The target was an RNA polymerase alpha subunit C-terminal domain-containing protein from Chitinophagaceae.

Target sequence: MDRYAPDIIHIQRSIAHFDLKKCQALAGWLAGHIQAMEIDKQLYKVSIEQLNLSTRALHVLRYNDIITIGQLLKKAVNWDDIKVLKGAGEKVLNEIKQKVDELRQTQ

Starting antibody Fv, numbered sequentially along each chain: VH: QVQLLESGAVLARPGTSVKISCKASGFTYTNFAIHWVKQRPGQGLEWIGGNLGSFGQIMYDPKFQGRVTITADTSTSTVFMELSSLRSEDTAVYYCAREFIRRLKYWGQGTLVTVSS VL: DIQMTQSPSSLSASVGDRVTITCKASQDIGIFLSWYQQKPEKAPKSLIYYTNRLADGVPSRFSGSGSGTDYTLTISSLQPEDFATYYCLQGYGFPFTFGGGTKVEIK

This is the structural model for those sequences.
């Protein structure tokens, strides 16, 4: 017998009495949610070269083994990890912070 | 609120130059890219070039290379586009637009440049 | 340069109709396809970015789809205010390039 995760079972129970119109609305929302998640995966593989960063900022990121948007966003989960990047001065850090903020607005 | 305000309409003679401006307001110009888009009367949109933010490269469509110069004044949050050696086909509306990671999110109102003898 | 072929160049439709506009890129542009609406004597307005994300304030009747080289803008139920010209833009590579536009006329 296949088993569902407990949170999926709870959702199934909660929607069991939905009429067709509600089911169609939920399916539409879920399809859109899945598409957004898949686009985020594709965006994360994109080179940092697509971010229009200054030559200096790009060099700092590469020097610290950050070459994709996904790697940058992972490093930026804790801003203290960005502050300690080797070769980053205040101007470069501000530029990187602005790009991270722009990236977060797209998600 | 972010706004892009372009300079006023220009009437120019062939062979001269025009310099138009795009002033950003609602934030300090530091790390954003401003692109320029041309639209001839009754025609589609054509990308000219852009300042790629934060003292990044300035890029031009090859069709405009050599006649267009894009500059910026960060103290006034203003980007300029200068088009030289004007021809009649340069009669168009010129839009500035702010790039927000590979898309043009905010647009100026457009500047009409009319080139006539 | 990446060529963007947009079709149709114009169309007429009735209020309530489903409208589909396509753009084909000459190479893979990934997610970096955006759609713009332009009404007469107005600046273009962002509709959709990263293939299928609605810009702020855009009604849900607008949707985008596609990948690789083939991209579609759909208006599920055309409204009178949707009379406009629509453009796709690839932002994958420089120079950025627009499709030729699609003029949508309401019958």
């Amino acid at each position: 017998m296949d088993r569902y995760a407990p949170d999926i079972i709870h959702i199934q129970r909660s929607i069991a009495h939905f009429d067709l119109k509600k089911c169609q609305a939920l399916a539409g929302w879920l399809a859109g949610h899945i598409q957004a998640m898949e686009i985020d995966k594709q965006l994360y593989k994109v080179s940092i070269e697509q971010l229009n960063l200054s030559t200096r900022a790009l060099h700092v990121l590469r020097y610290n083994d950050i070459i994709t948007i996904g790697q940058l966003l992972k490093k930026a989960v804790n801003w203290d990890d960005i502050k300690v990047l080797k070769g980053a001065g205040e101007k470069v850090l501000n530029e990187i912070k602005q790009k991270v903020d722009e990236l977060r607005q797209t998600q | 609120q972010v706004q892009l305000l372009e300079s006023g309409a220009v009437l120019a003679r062939p062979g001269t130059s025009v310099k138009i401006s795009c002033k950003a307001s609602g934030f300090t110009y530091t790390n954003f890219a401003i692109h320029w888009v041309k639209q001839r009367p009754g025609q589609g949109l054509e990308w000219i070039g852009g300042n790629l933010g934060s003292f990044g490269q300035i890029m031009y469509d090859p069709k405009f290379q050599g006649r267009v110069t894009i500059t910026a004044d960060t103290s006034t949050s203003t980007v300029f586009m200068e088009l030289s050696s004007l021809r009649s086909e340069d009669t168009a509306v010129y839009y500035c637009a702010r790039e927000f990671i590979r898309r043009l999110k905010y647009w100026g109102q457009g500047t009409l440049v009319t080139v006539s003898s | 340069d990446i060529q963007m072929t947009q079709s149709p160049s114009s169309l007429s439709a009735s209020v309530g109709d489903r409208v589909t506009i396509t753009c084909k890129a000459s190479q893979d542009i990934g997610i970096f396809l955006s759609w713009y609406q332009q009404k007469p004597e107005k600046a273009p307005k962002s509709l959709i970015y990263y293939t299928n994300r609605l810009a702020d304030g855009v009604p849900s009747r607008f949707s985008g789809s596609g990948s690789g080289t083939d991209y579609t803008l759909t208006i599920s139920s055309l409204q009178p205010e949707d009379f406009a010209t629509y453009y796709c833009l690839q932002g994958y590579g420089f120079p950025f390039t627009f499709g030729g536009g699609t003029k949508v006329e309401i019958k």

All structures and binding outcomes described here came from computation, not from measurement.

## Step 1: VH position 100

The VH F100→L variant was built from the starting design and was predicted to be by far the stronger binder. In CDR-H3, phenylalanine had rested against target E102 and Q105, whereas leucine touched only E102. Elsewhere, VH Y29 gained a hydrogen bond to target D101, and VH N31 lost one to target Q98. The smaller, more flexible side chain may have let the loops settle better against this helix. The variant became the running best.

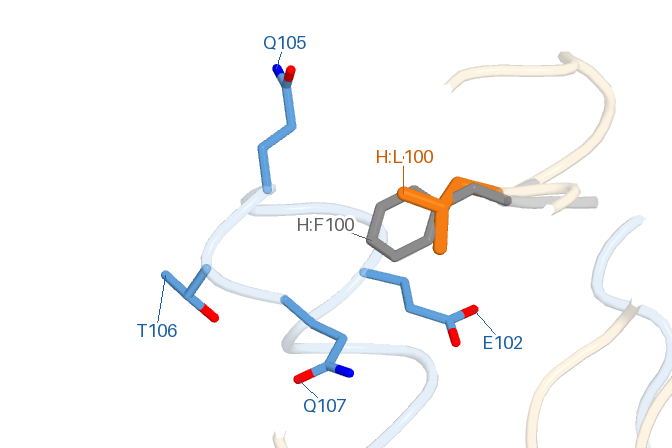
VH F100→L beside target E102, Q105, T106 and Q107, with the old side chain in gray, the new one in orange and target residues in blue. Throughout, dashed lines are the polar contacts of just the one model drawn; only those that persist from model to model count as bonds in the text.

## Step 2: VH position 53

The VH G53→N variant was predicted to engage the target less strongly than the running best did. This CDR-H2 glycine had made no persistent contact. Asparagine formed a hydrogen bond to the backbone of target N52, but VH Y29 lost its contacts with target Q98 and D101. Adding a side chain may have disturbed the neighboring loops, and glycine was retained.

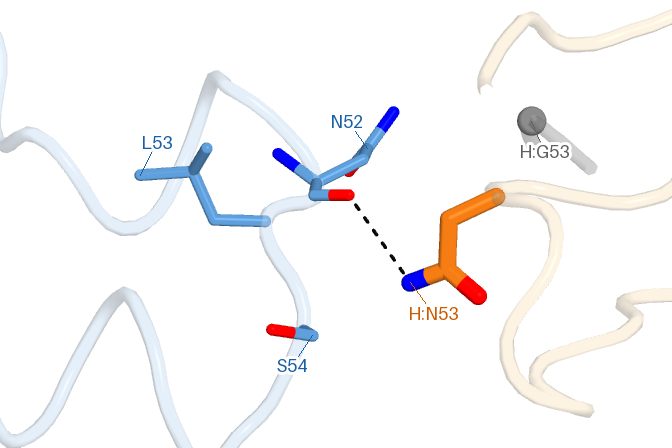
VH G53→N near target N52, L53 and S54.

## Step 3: VH 103 and VL 94

With VH R103→F/VL F94→Y in place, the target was modelled as better engaged than by the running best. In CDR-L3, phenylalanine had only grazed target N52; tyrosine lay against it and added a hydrogen bond, as its hydroxyl permits, although VH E99 lost its own bond to that residue. VH 103, in CDR-H3, exchanged a marginal contact with target Q105 for one with T106. Packing also increased between VH L100 and target Q105, and from VH I101 and VL Y50 onto target T106. Neither edit was tested alone, and both were carried forward.

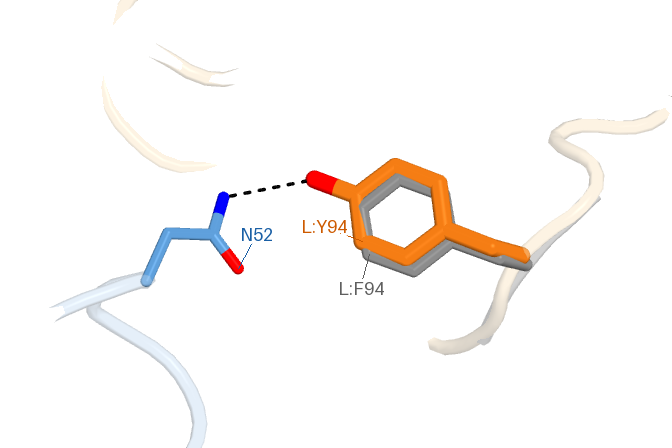
VL F94→Y beside target N52.

## Step 4: VH 102 and 103, VL 94

Carrying VH R102→S/VH F103→H/VL Y94→F, the binder formed a predicted interaction far weaker than that of the running best. No reliable pose emerged, so the new contacts were unknown. VH R102 had hydrogen-bonded to target N52 and to both the backbone and side chain of Q50, a reach that serine lacks. VL 94 also lost its hydroxyl, while VH F103 had been peripheral. Stripping polar partners from this patch plausibly caused the decline, and the edits were discarded.

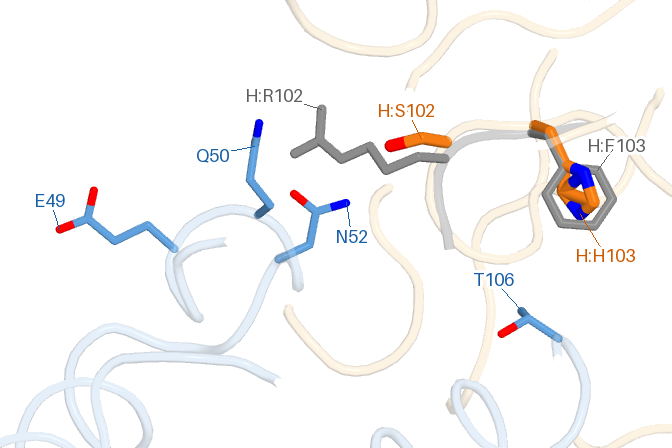
VH R102→S/VH F103→H laid onto the earlier design's pose, with target E49, Q50, N52 and T106.

## Step 5: VH positions 29, 32 and 100

The VH Y29→I/F32→Y/L100→F variant was expected to bind much more weakly than the running best. It could not be placed on the target with confidence. In CDR-H1, isoleucine could not reproduce the hydrogen bond from Y29 to target D101, while F32 had merely brushed target Q98. VH L100 had nestled against target E102, Q105 and T106. Restoring phenylalanine there reversed step 1 and probably contributed, though the effects were not separated. None of the edits was kept.

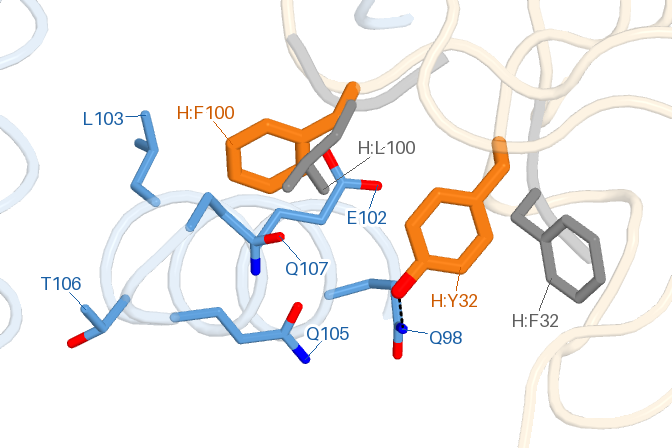
VH L100→F/F32→Y with target Q98, E102, L103, Q105, T106 and Q107.

## Step 6: VL position 31

Built from the running best, the VL I31→T variant was computed to be much the weaker binder. This CDR-L1 isoleucine had lain against target Q42 and L43, and the threonine variant yielded no dependable pose. Threonine is also β-branched but is smaller and polar, which suggested that covering L43 required a larger hydrophobic surface. Isoleucine stayed.

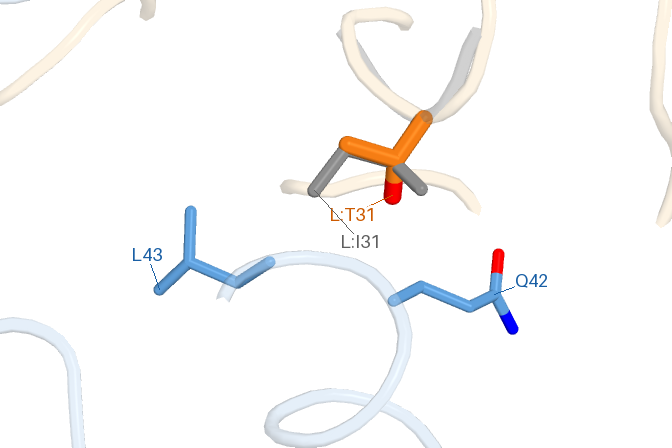
VL I31→T laid onto the earlier design's pose, beside target Q42 and L43.

## Step 7: VL positions 49 and 52

The VL Y49→D/N52→E variant engaged the target far less strongly in the prediction than the running best did. Its binding pose was unresolved. Framework residue Y49 had leaned on target T106 and hydrogen-bonded to its backbone. VL N52, in CDR-L2, had touched target I39 and made a backbone hydrogen bond to Q35. Losing the aromatic ring, or bringing two negative charges toward a surface bearing target D40, could explain the result. Both edits were dropped.

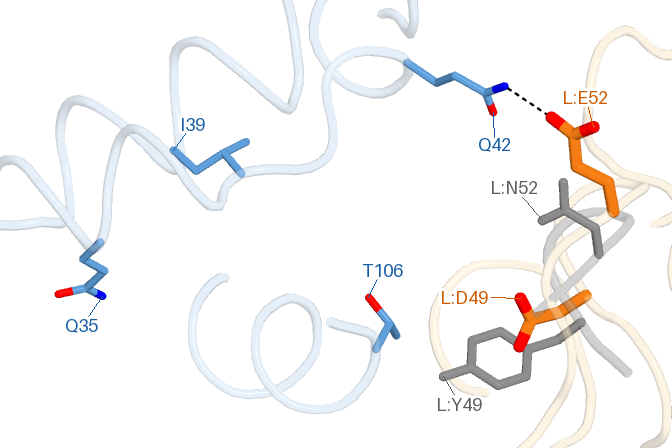
VL N52→E/Y49→D with target Q35, I39, Q42 and T106.

## Step 8: VH 32, VL 52 and 53

With VH F32→Y/VL N52→G/VL R53→K in place, predicted engagement was better than for the running best. In CDR-L2, lysine preserved arginine's salt bridge to target D40, its hydrogen bond to the T106 backbone and its packing with I39, while giving up Q107 and reaching A36. Glycine only skimmed target Q35 and I39, but framework residue VL G64 gained a backbone hydrogen bond to Q35. VH 32 remained marginal at target Q98, and VH I101 lost contact with target T106. Smaller CDR-L2 side chains may have seated VL more comfortably, although no edit was isolated. All three entered the running best.

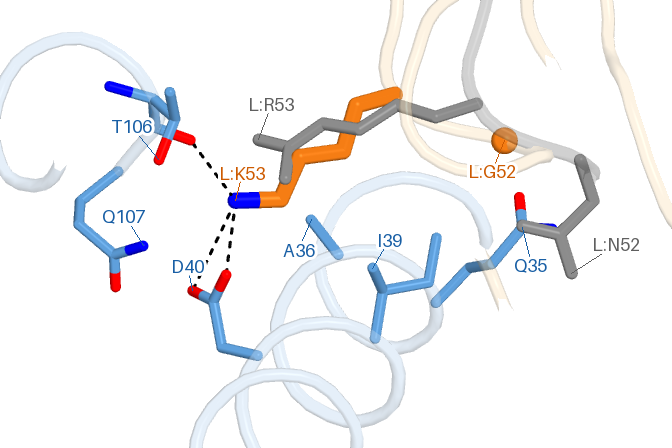
VL R53→K/N52→G with target Q35, A36, I39, D40, T106 and Q107.

## Step 9: VH position 29

Carrying VH Y29→R, the binder formed a modelled interaction that roughly matched that of the running best. Arginine maintained contact with target Q98 and replaced tyrosine's hydrogen bond and packing at D101 with a salt bridge. It also approached the positively charged target K97, so attraction and repulsion may have cancelled. Tyrosine was retained.

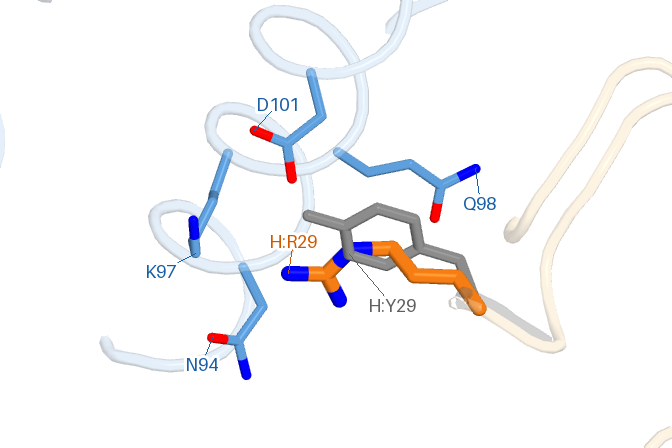
VH Y29→R near target N94, K97, Q98 and D101.

## Step 10: VH positions 29, 55 and 102

The VH Y29→N/F55→D/R102→H variant was expected to show far weaker binding than the running best. Asparagine reached target Q98 but not D101. In CDR-H2, phenylalanine had rested on target E95; aspartate touched S54 and placed a like charge near E95. Histidine kept the hydrogen bonds to target Q50 but not to N52. Despite small gains elsewhere, VL I31, F32 and Y50 all lost contact with target L43. Repulsion and the uncovered leucine were both plausible causes, and the edits were discarded.

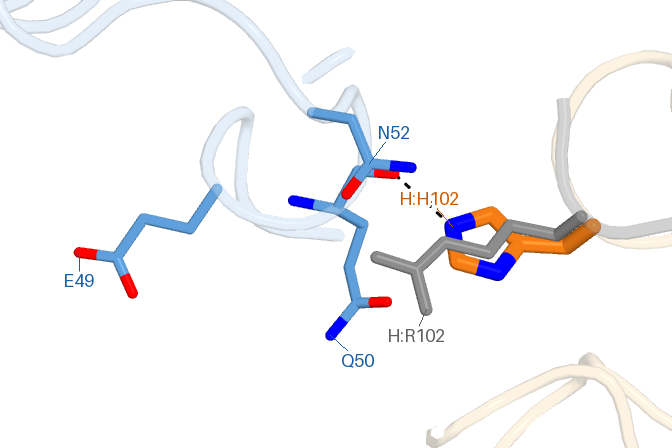
VH R102→H beside target E49, Q50 and N52.

## Step 11: VH 52 and VL 94

The VH L52→V/VL Y94→Q variant, built from the running best, was predicted to be neither appreciably stronger nor weaker. Glutamine preserved the hydrogen bond to target N52, and valine in CDR-H2 grazed that residue as leucine had. VH Y29 lost its packing against target D101. A polar group therefore seemed to matter more at VL 94 than an aromatic ring. The running best was unchanged.

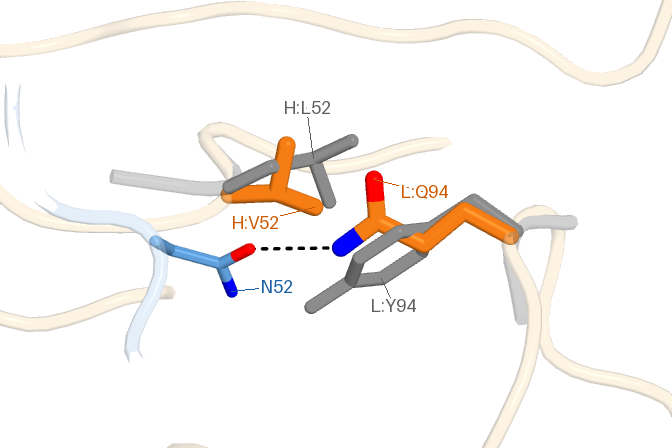
VL Y94→Q/VH L52→V around target N52.

## Step 12: VH 102 and VL 49

The VH R102→L/VL Y49→S variant was computed to engage the target much less strongly than the running best did. Neither new residue held a lasting contact, so the hydrogen bonds to target Q50, N52 and T106 from these positions disappeared. VL K53 also left target I39, and VL G64 lost its bond to target Q35. Leucine lacks a polar tip and serine is short, so two anchors were probably removed together. Neither edit was kept.

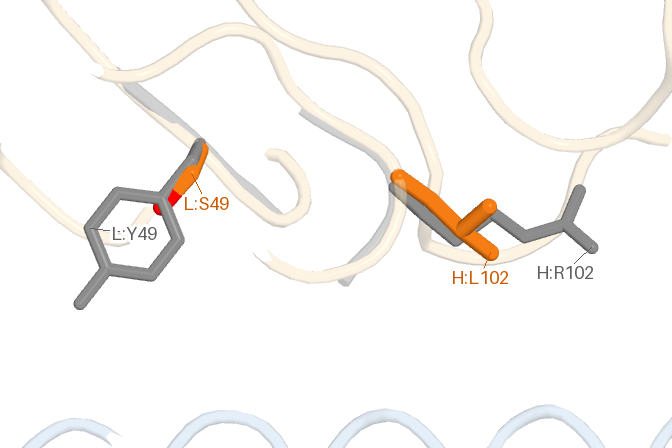
VH R102→L/VL Y49→S with the old binder laid onto the new pose, where no target residue is close enough to be drawn.

## Step 13: VL position 31

With VL I31→P in place, the target was predicted to be engaged far worse than by the running best. Proline still touched target Q42 but met V46 instead of L43. VL F32 and Y50 lost L43 as well, though F32 gained target Q50, and VL K53 lost target A36. As with threonine, poor coverage of L43 was a likely cause, perhaps compounded by proline's constrained backbone. Isoleucine again stayed.

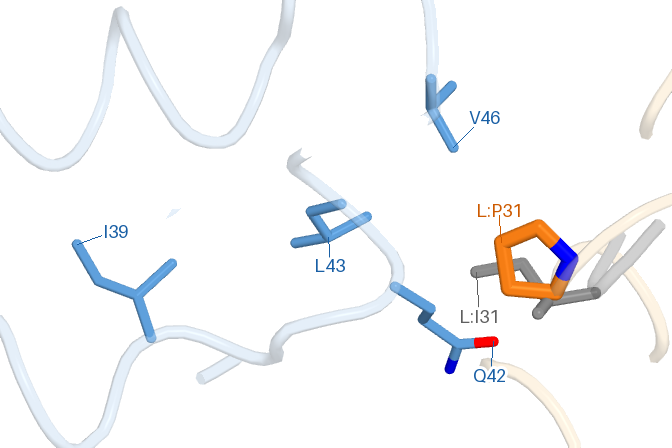
VL I31→P with target I39, Q42, L43 and V46.

## Step 14: VH position 32

Carrying VH Y32→M, the binder formed a predicted interaction about equal to that of the running best. Tyrosine had scarcely reached target Q98, and methionine made no consistent contact. VH N31 traded its backbone hydrogen bond with target Q98 for a bond to E102, while VH Y29 lost target D101. CDR-H1 thus appeared to tolerate some rearrangement, including loss of the D101 contact. The edit was not adopted.

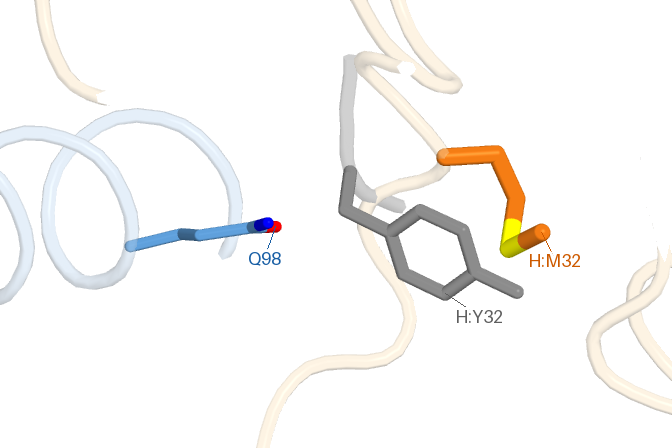
VH Y32→M near target Q98.

## Step 15: VH 29, VL 52 and 53

The VH Y29→F/VL G52→S/VL K53→R variant was expected to show weaker binding than the running best. Lacking the hydroxyl, VH F29 held neither target Q98 nor D101. Serine rested against target Q35, but VL G64 lost its hydrogen bond there. Arginine kept the contacts with target I39, D40 and T106 and bonded to the A36 backbone. VH N31 rearranged on target Q98, and VH Y32 gained a hydrogen bond to target Q105. The contacts did not single out a cause, and the edits were dropped.

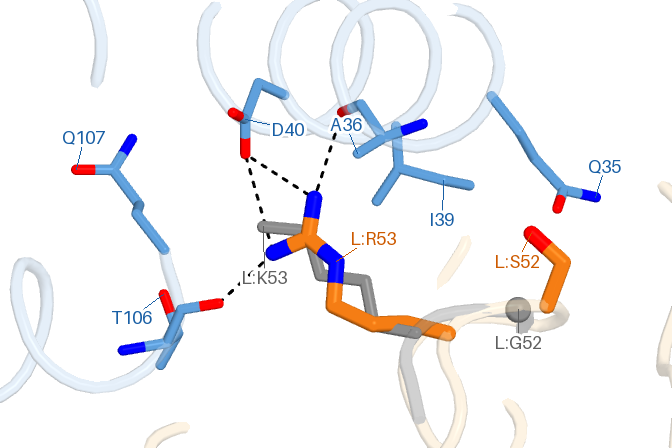
VL K53→R/G52→S with target Q35, A36, I39, D40, T106 and Q107.

## Final design and target preferences

The best design overall came from step 8 and carried VH F32→Y/F100→L/R103→F and VL N52→G/R53→K/F94→Y. It was predicted to bind far better than the starting design, with a confidently modelled interface.

Final sequence: VH: QVQLLESGAVLARPGTSVKISCKASGFTYTNYAIHWVKQRPGQGLEWIGGNLGSFGQIMYDPKFQGRVTITADTSTSTVFMELSSLRSEDTAVYYCARELIRFLKYWGQGTLVTVSS VL: DIQMTQSPSSLSASVGDRVTITCKASQDIGIFLSWYQQKPEKAPKSLIYYTGKLADGVPSRFSGSGSGTDYTLTISSLQPEDFATYYCLQGYGYPFTFGGGTKVEIK

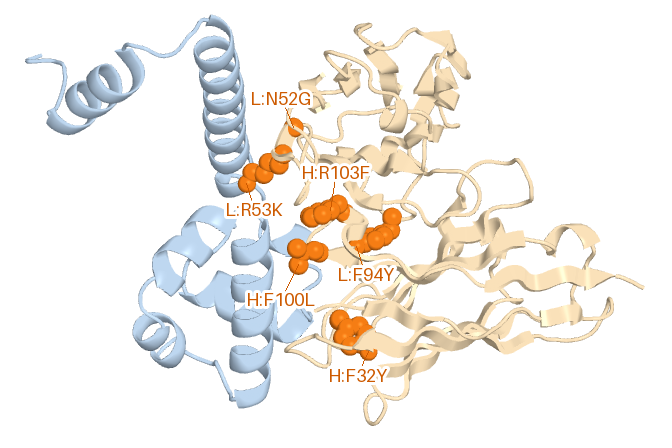
The final complex, with the target in pale blue, the binder in pale orange and side chains that differ from the start as orange spheres.

The predictions favored hydrophobic coverage of target I39, L43 and V46 by VL I31, F32 and Y50. Along target E102 to T106, they favored leucine over phenylalanine at VH 100, alongside VH I101 and a salt bridge from VH R98 to E102.

Among polar contacts, the preferred designs had a long hydrogen-bond donor at VH 102 for target Q50 and N52, tyrosine or glutamine at VL 94 for N52, and tyrosine at VL 49 for T106. A positive residue at VL 53 met target D40, with lysine beside VL G52 the best-performing combination. VH 29 accepted tyrosine or arginine, and VH 32 and 52 tolerated the substitutions tried in otherwise favorable settings.

The predictions disfavored threonine or proline at VL 31 and asparagine in place of VH G53. On the weaker evidence of combined edits, they also argued against shortening VH R102 or VL Y49 and against placing acidic residues near target D40 or E95.